Side-chain replacements in a nanobody directed at ribosomal protein eL18

The target is eL18, a protein of the large ribosomal subunit, from Candidatus Altarchaeota. The site is a largely helical surface, formed by a stretch near the N-terminus together with loops and a helix from later in the chain.

Target sequence: MRTHYAEDVNRLQLIEELKKTAKEKNAAVWGKIADELSRTRKKRRCVNVWKINKFTQKGDVVLIPGKVLGDGILDHKVEVAAFKFTENAKEKIKDYGGEIISIPELLKKNPEGSNIKIIS

The binder is a nanobody of 116 residues, with the starting sequence: QVQLQESGGGLVQPGGSLRLSCAASGDTSGLFLYGWYRQSPGKQRELVATISFSGIKYHVYSVKGRFTISRENAKNAWYLQMNSLKPEDTGVYYCHASHGFDDYSWGQGTQVTVSS

In silico complex, binder last:
């Protein structure tokens, strides 16, 4: 069995959950993430940790609609949600006490979408 | 890591019923989508039904009205009630659980055989 089929089902259902939550909670952030998930895989965004460092402060919650790469310096605690992370990126986030969280987990934890910075 | 265990498969006559169960253990806190797939001999694994953490259900056309997916949040378990079974429903049924885009788990499979 190819896992490609399951990935497509997962993506479509996550989009539906995001749209539902955006409507129910009047939370535009989830609608934006649903739109980004609807784009083709070739147009998925990549964000390096140096950009996270530049646009965040200690204790921020950051949502990246794409993949986090490990280039550059991250020198403060952040909680980062994204579709994917490289191992280098995970290490750098955790080095300063930060946390890695999936987008479904963030959606469940904070359905109102308050106090989330989006970096793309 | 999430581990999934199916149960409830077996041999039934056409028109009969079976109820498949899946239990999840391990780190289940991030699961958002729960499902059942099946693989018939000589064919690729195909989706049967899904249910989301908020209760959104989907059934493929070939089982709609005959199969029903459900979930028990408190037990980290979900089920497939299969009614009006046909020989075409024969195959190995796999439960499936997802944390997100490409982070998901499969069970080992349970055989369902529908024949006289």

Residues are numbered sequentially along each chain, without an antibody numbering scheme. All structures and effects on binding are computed estimates, and none has been measured.

In the starting model, the binder's CDR1 lies over target N10 and Q13, while CDR2 meets target Q13, E16, E17 and K20. CDR3 reaches target N10, R11 and K84, and the framework rests against target Y5, A6 and V9. Each round makes one replacement in the baseline, the best binder so far.

Round 1 replaces I with F at position 56, in CDR2, and according to the prediction the variant binds worse than the baseline. The isoleucine lies against target E16 and K20, whereas the phenylalanine rests on Q13. The ring apparently fits poorly along the aliphatic stems of those charged side chains.

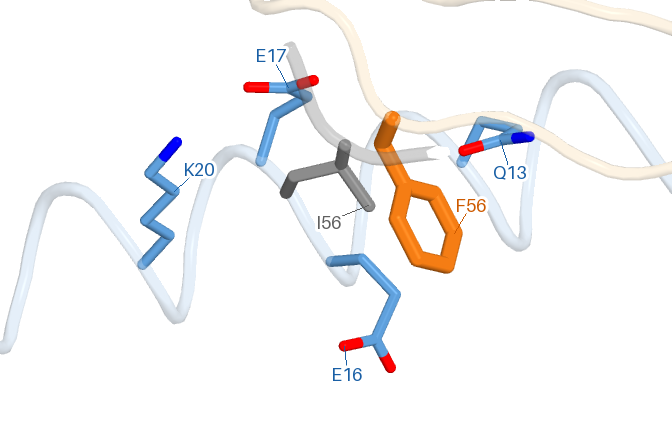
I to F at position 56, with the old side chain in gray, the new one in orange, and target Q13, E16, E17 and K20 in blue. Dashes in these pictures mark polar contacts in a single prediction; the text follows the consensus of the predictions, so the two can differ.

Round 2 tests H to Y at position 96, in CDR3; predicted binding is preserved. The histidine only grazes target A6 and N10, while the tyrosine contacts A6 and hydrogen-bonds to N10. These added contacts bring no evident advantage, and the baseline keeps H96.

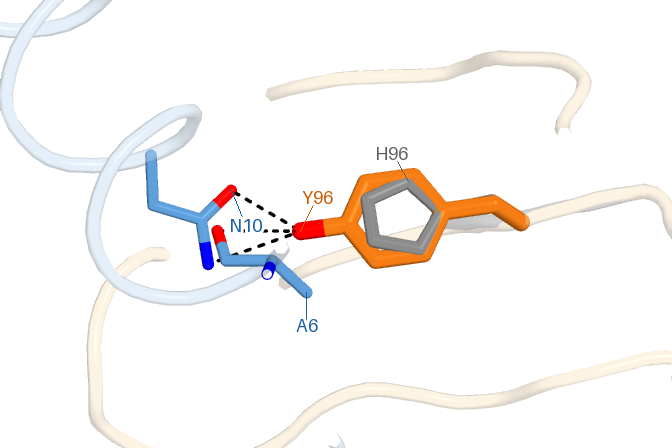
H to Y at position 96, beside target A6 and N10.

In round 3, the modelled interface after F to Q at position 101, in CDR3, is plausibly as stable as before. Packing against target R11 and L37 gives way to contact with S102 and backbone-mediated hydrogen bonds with N10 and A82. The exchange seems roughly even and is not adopted.

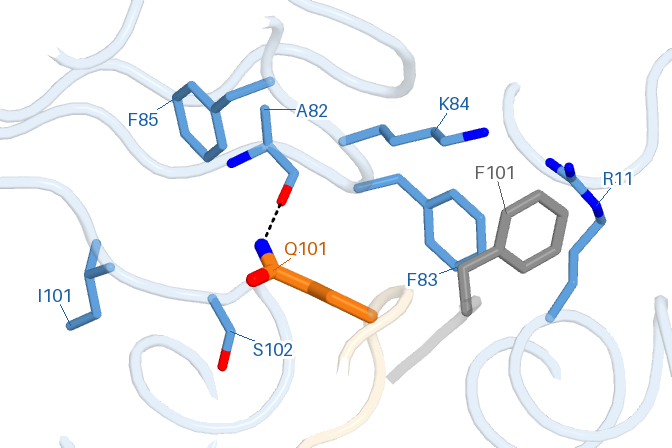
F to Q at position 101, with target residues including R11, A82 and S102.

Given I to Y at position 56 in round 4, the binder is expected to bind worse. Like phenylalanine, tyrosine leaves target E16 and K20 for Q13, which strengthens the inference that an aromatic ring is ill suited here.

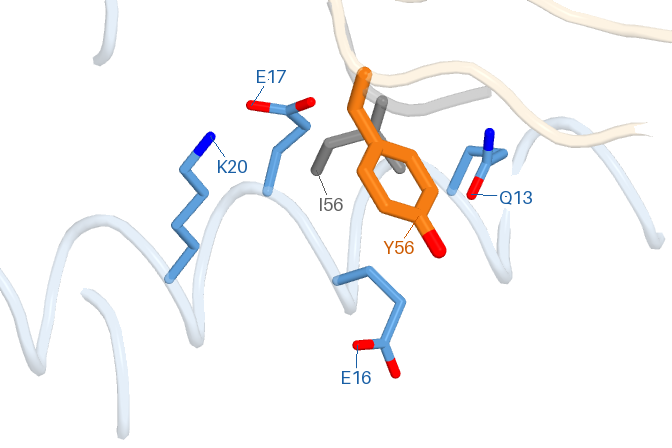
I to Y at position 56, near target Q13, E16, E17 and K20.

Round 5 introduces L to H at position 33, in CDR1, and the computed affinity appears lower than the baseline's. The leucine covers target V9, N10 and Q13. Histidine stays on N10 and hydrogen-bonds to Q13 but leaves V9, while binder S54 and S98 lose hydrogen bonds to target K20 and N10, respectively. A polar ring may be a poor substitute for aliphatic packing here.

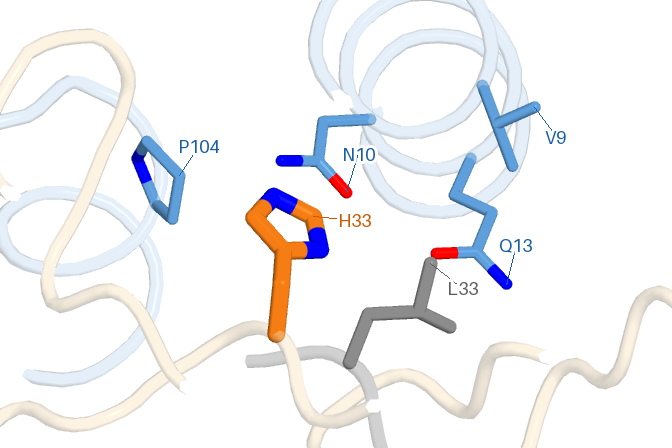
L to H at position 33, with target V9, N10, Q13 and P104.

Round 6, Y to W at position 58 in CDR2, gives a variant predicted to bind about as well as the baseline. Either ring only brushes target Q13, suggesting a peripheral position, and the binder retains Y58.

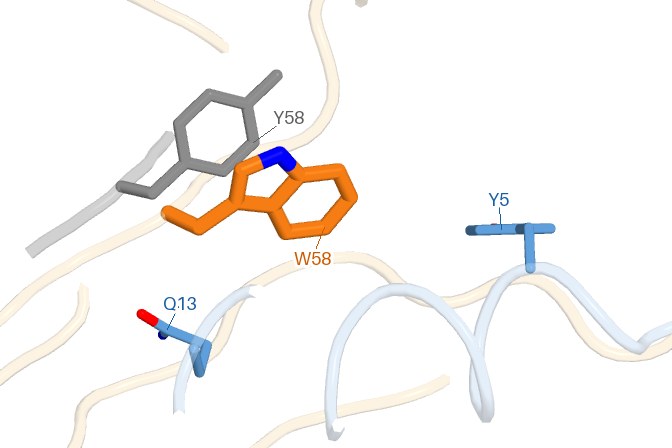
Y to W at position 58, with target Y5 and Q13.

Round 7 makes the replacement S to P at position 52, in CDR2; modelled binding is diminished. Proline still touches target E17 but has no hydroxyl to reproduce serine's hydrogen bond to it. Bonds from binder L31 to target K108 and from binder S54 to target K20 also disappear, perhaps because proline constrains the loop.

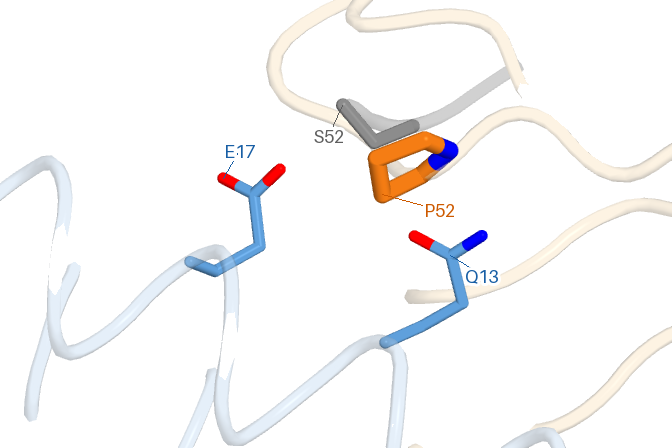
S to P at position 52, beside target Q13 and E17.

After F to L at position 101 in round 8, the predicted interface is plausibly more stable. Leucine keeps the contacts with target R11 and L37, adds E7 and F83, and forms a backbone hydrogen bond with N10. A smaller, more flexible hydrophobic group may settle more readily here while supplying packing that glutamine does not. L101 enters the baseline.

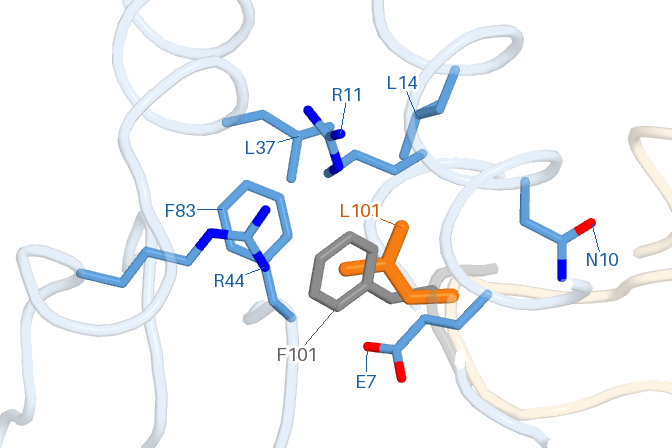
F to L at position 101, with target residues including E7, N10, R11, L37 and F83.

If the binder receives L to Q at position 33, as in round 9, it is predicted to bind worse. Glutamine keeps leucine's contacts with target N10 and Q13 and hydrogen-bonds to both, as well as to the V9 backbone. However, binder Y37 and L47 lose contact with target Y5. As with histidine, the new bonds may not repay the cost of removing a polar group from water.

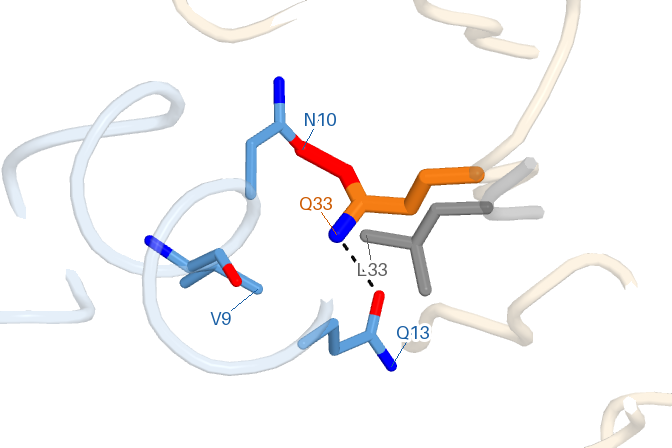
L to Q at position 33, with target V9, N10 and Q13.

With F to L at position 53 in round 10, the computed affinity is seemingly far lower than the baseline's. This CDR2 phenylalanine spans target E17 and K108, whereas leucine reaches only K108. The ring's value probably lies in bridging two helices of the target.

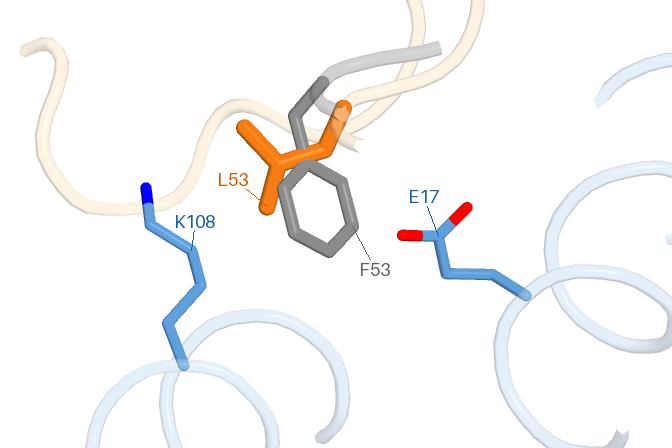
F to L at position 53, with target E17 and K108.

Round 11 tries S to I at position 52, which by prediction binds worse than the baseline. Isoleucine lies against target Q13 and E17 but forfeits the hydrogen bond to E17, and framework contacts with target Y5 are lost. Together with proline, it points to a need for the hydroxyl.

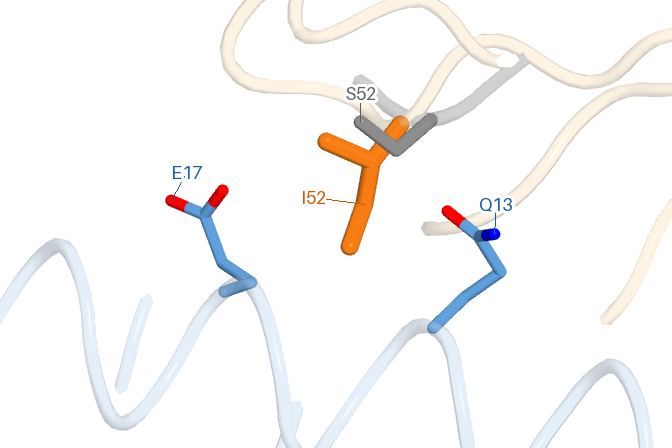
S to I at position 52, beside target Q13 and E17.

Round 12 tests F to V at position 53; expected binding is reduced. The short valine makes no lasting contact with the target, giving up both E17 and K108, which again argues for a side chain with reach. The contacts do not explain why leucine incurs the larger penalty.

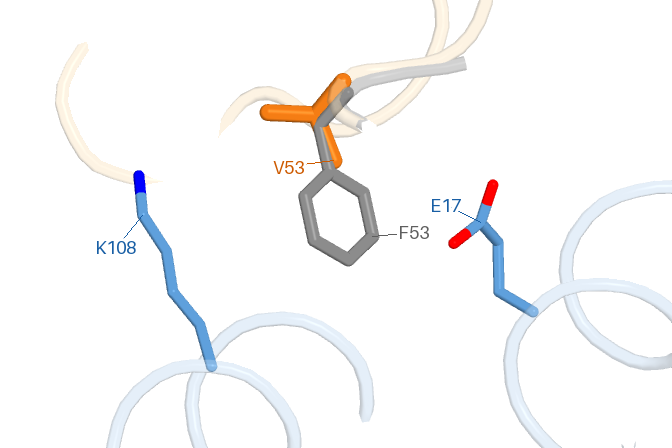
F to V at position 53, with target E17 and K108.

In round 13, S to R at position 98, in CDR3, leaves the modelled interface about as stable as before. Serine's hydrogen bond to target N10 is exchanged for packing on that residue and a salt bridge with target E7. An exposed salt bridge often contributes little, which may be the case here, and the baseline keeps S98.

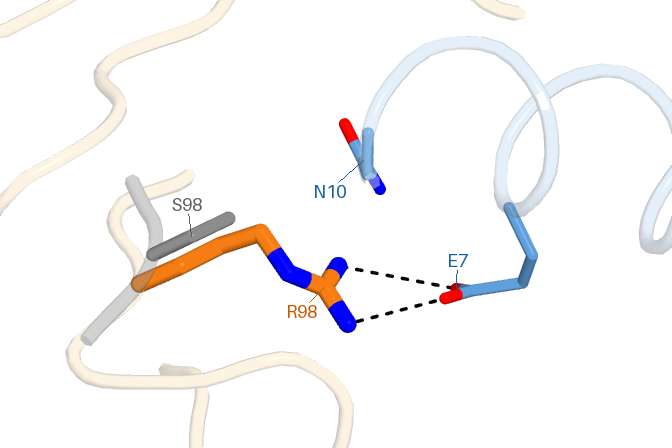
S to R at position 98, near target E7 and N10.

Given S to T at position 52 in round 14, the binder is expected to bind better. Threonine touches and hydrogen-bonds to target E17 just as serine does, so the contacts alone do not account for the gain. Its methyl group may steady the hydroxyl that proline and isoleucine lack. T52 joins L101 in the baseline.

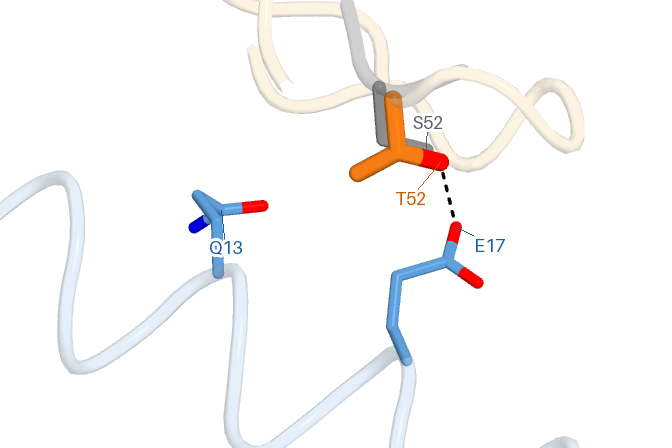
S to T at position 52, beside target Q13 and E17.

Round 15 repeats I to F at position 56 on this baseline, and the predicted affinity again seems lower. Isoleucine now lies along target E16, E17 and K20, whereas phenylalanine merely skims Q13 and E17. Binder S54 also loses a backbone hydrogen bond with target K20.

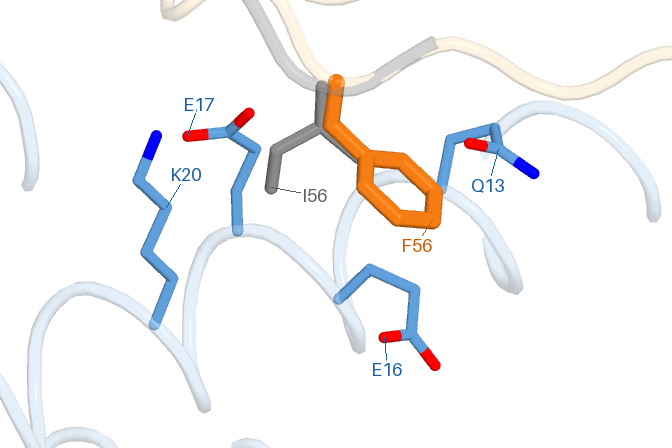
I to F at position 56, near target Q13, E16, E17 and K20.

Round 16 introduces I to V at position 56, and the variant is computed to bind worse than the baseline. Shorter by one carbon, valine holds target K20 but loses E16 and E17. Since the larger rings also fare worse, the position appears sensitive to size and shape as well as hydrophobicity.

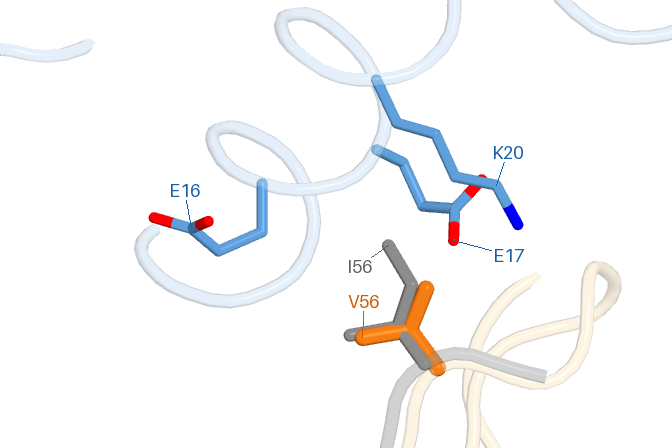
I to V at position 56, near target E16, E17 and K20.

Round 17 tests H to R at position 99, in CDR3; predicted binding is enhanced. Histidine scarcely reaches target S102 and P104, while arginine makes a backbone hydrogen bond with S102. Elsewhere, binder F32 shifts from target N10 to Q13 and E17, binder T52 gains contact with target Q13, and binder L31 and G100 lose backbone hydrogen bonds. The benefit may therefore come from a resettling of the loops, as no salt bridge to the arginine appears. R99 is carried forward.

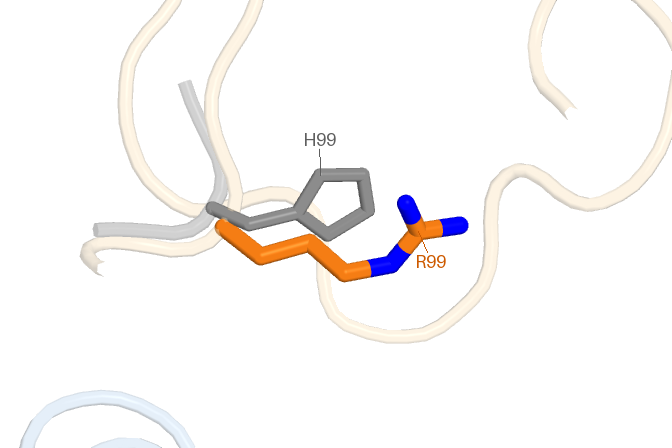
H to R at position 99, with no target residue near enough to be drawn.

The best design combines S to T at position 52, H to R at position 99 and F to L at position 101. It is predicted to bind far better than the starting nanobody, and its interface is modelled with confidence.

Final sequence: QVQLQESGGGLVQPGGSLRLSCAASGDTSGLFLYGWYRQSPGKQRELVATITFSGIKYHVYSVKGRFTISRENAKNAWYLQMNSLKPEDTGVYYCHASRGLDDYSWGQGTQVTVSS

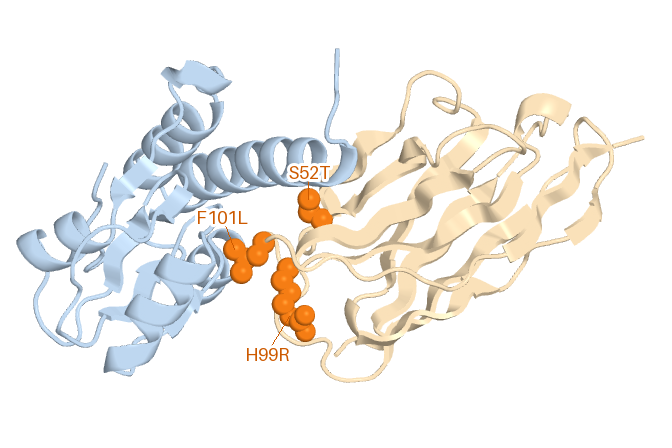
The final complex, with the target in pale blue, the binder in pale orange and the side chains that differ from the start as orange spheres.

The predictions favor a binder that fits closely along the target helix from V9 to K20. In CDR2, this means a hydroxyl at position 52 for target E17, preferably from threonine, a phenylalanine at 53 spanning target E17 and K108, and an isoleucine at 56 against target E16, E17 and K20. In CDR1, leucine is preferred at 33, over target V9, N10 and Q13. Binder F32, T50 and S54 add packing and hydrogen bonds, though no replacement tests them.

In CDR3, the predictions favor arginine at 99 and leucine at 101. That leucine lies against target F85 and S102 in the final model, so its exact partners are less certain than the preference itself. The replacements to avoid are polar residues at binder position 33, loss of the hydroxyl at 52, smaller aliphatic groups at 53, and either aromatic or shorter side chains at 56. On this surface, an added hydrogen bond or salt bridge does not by itself improve predicted binding.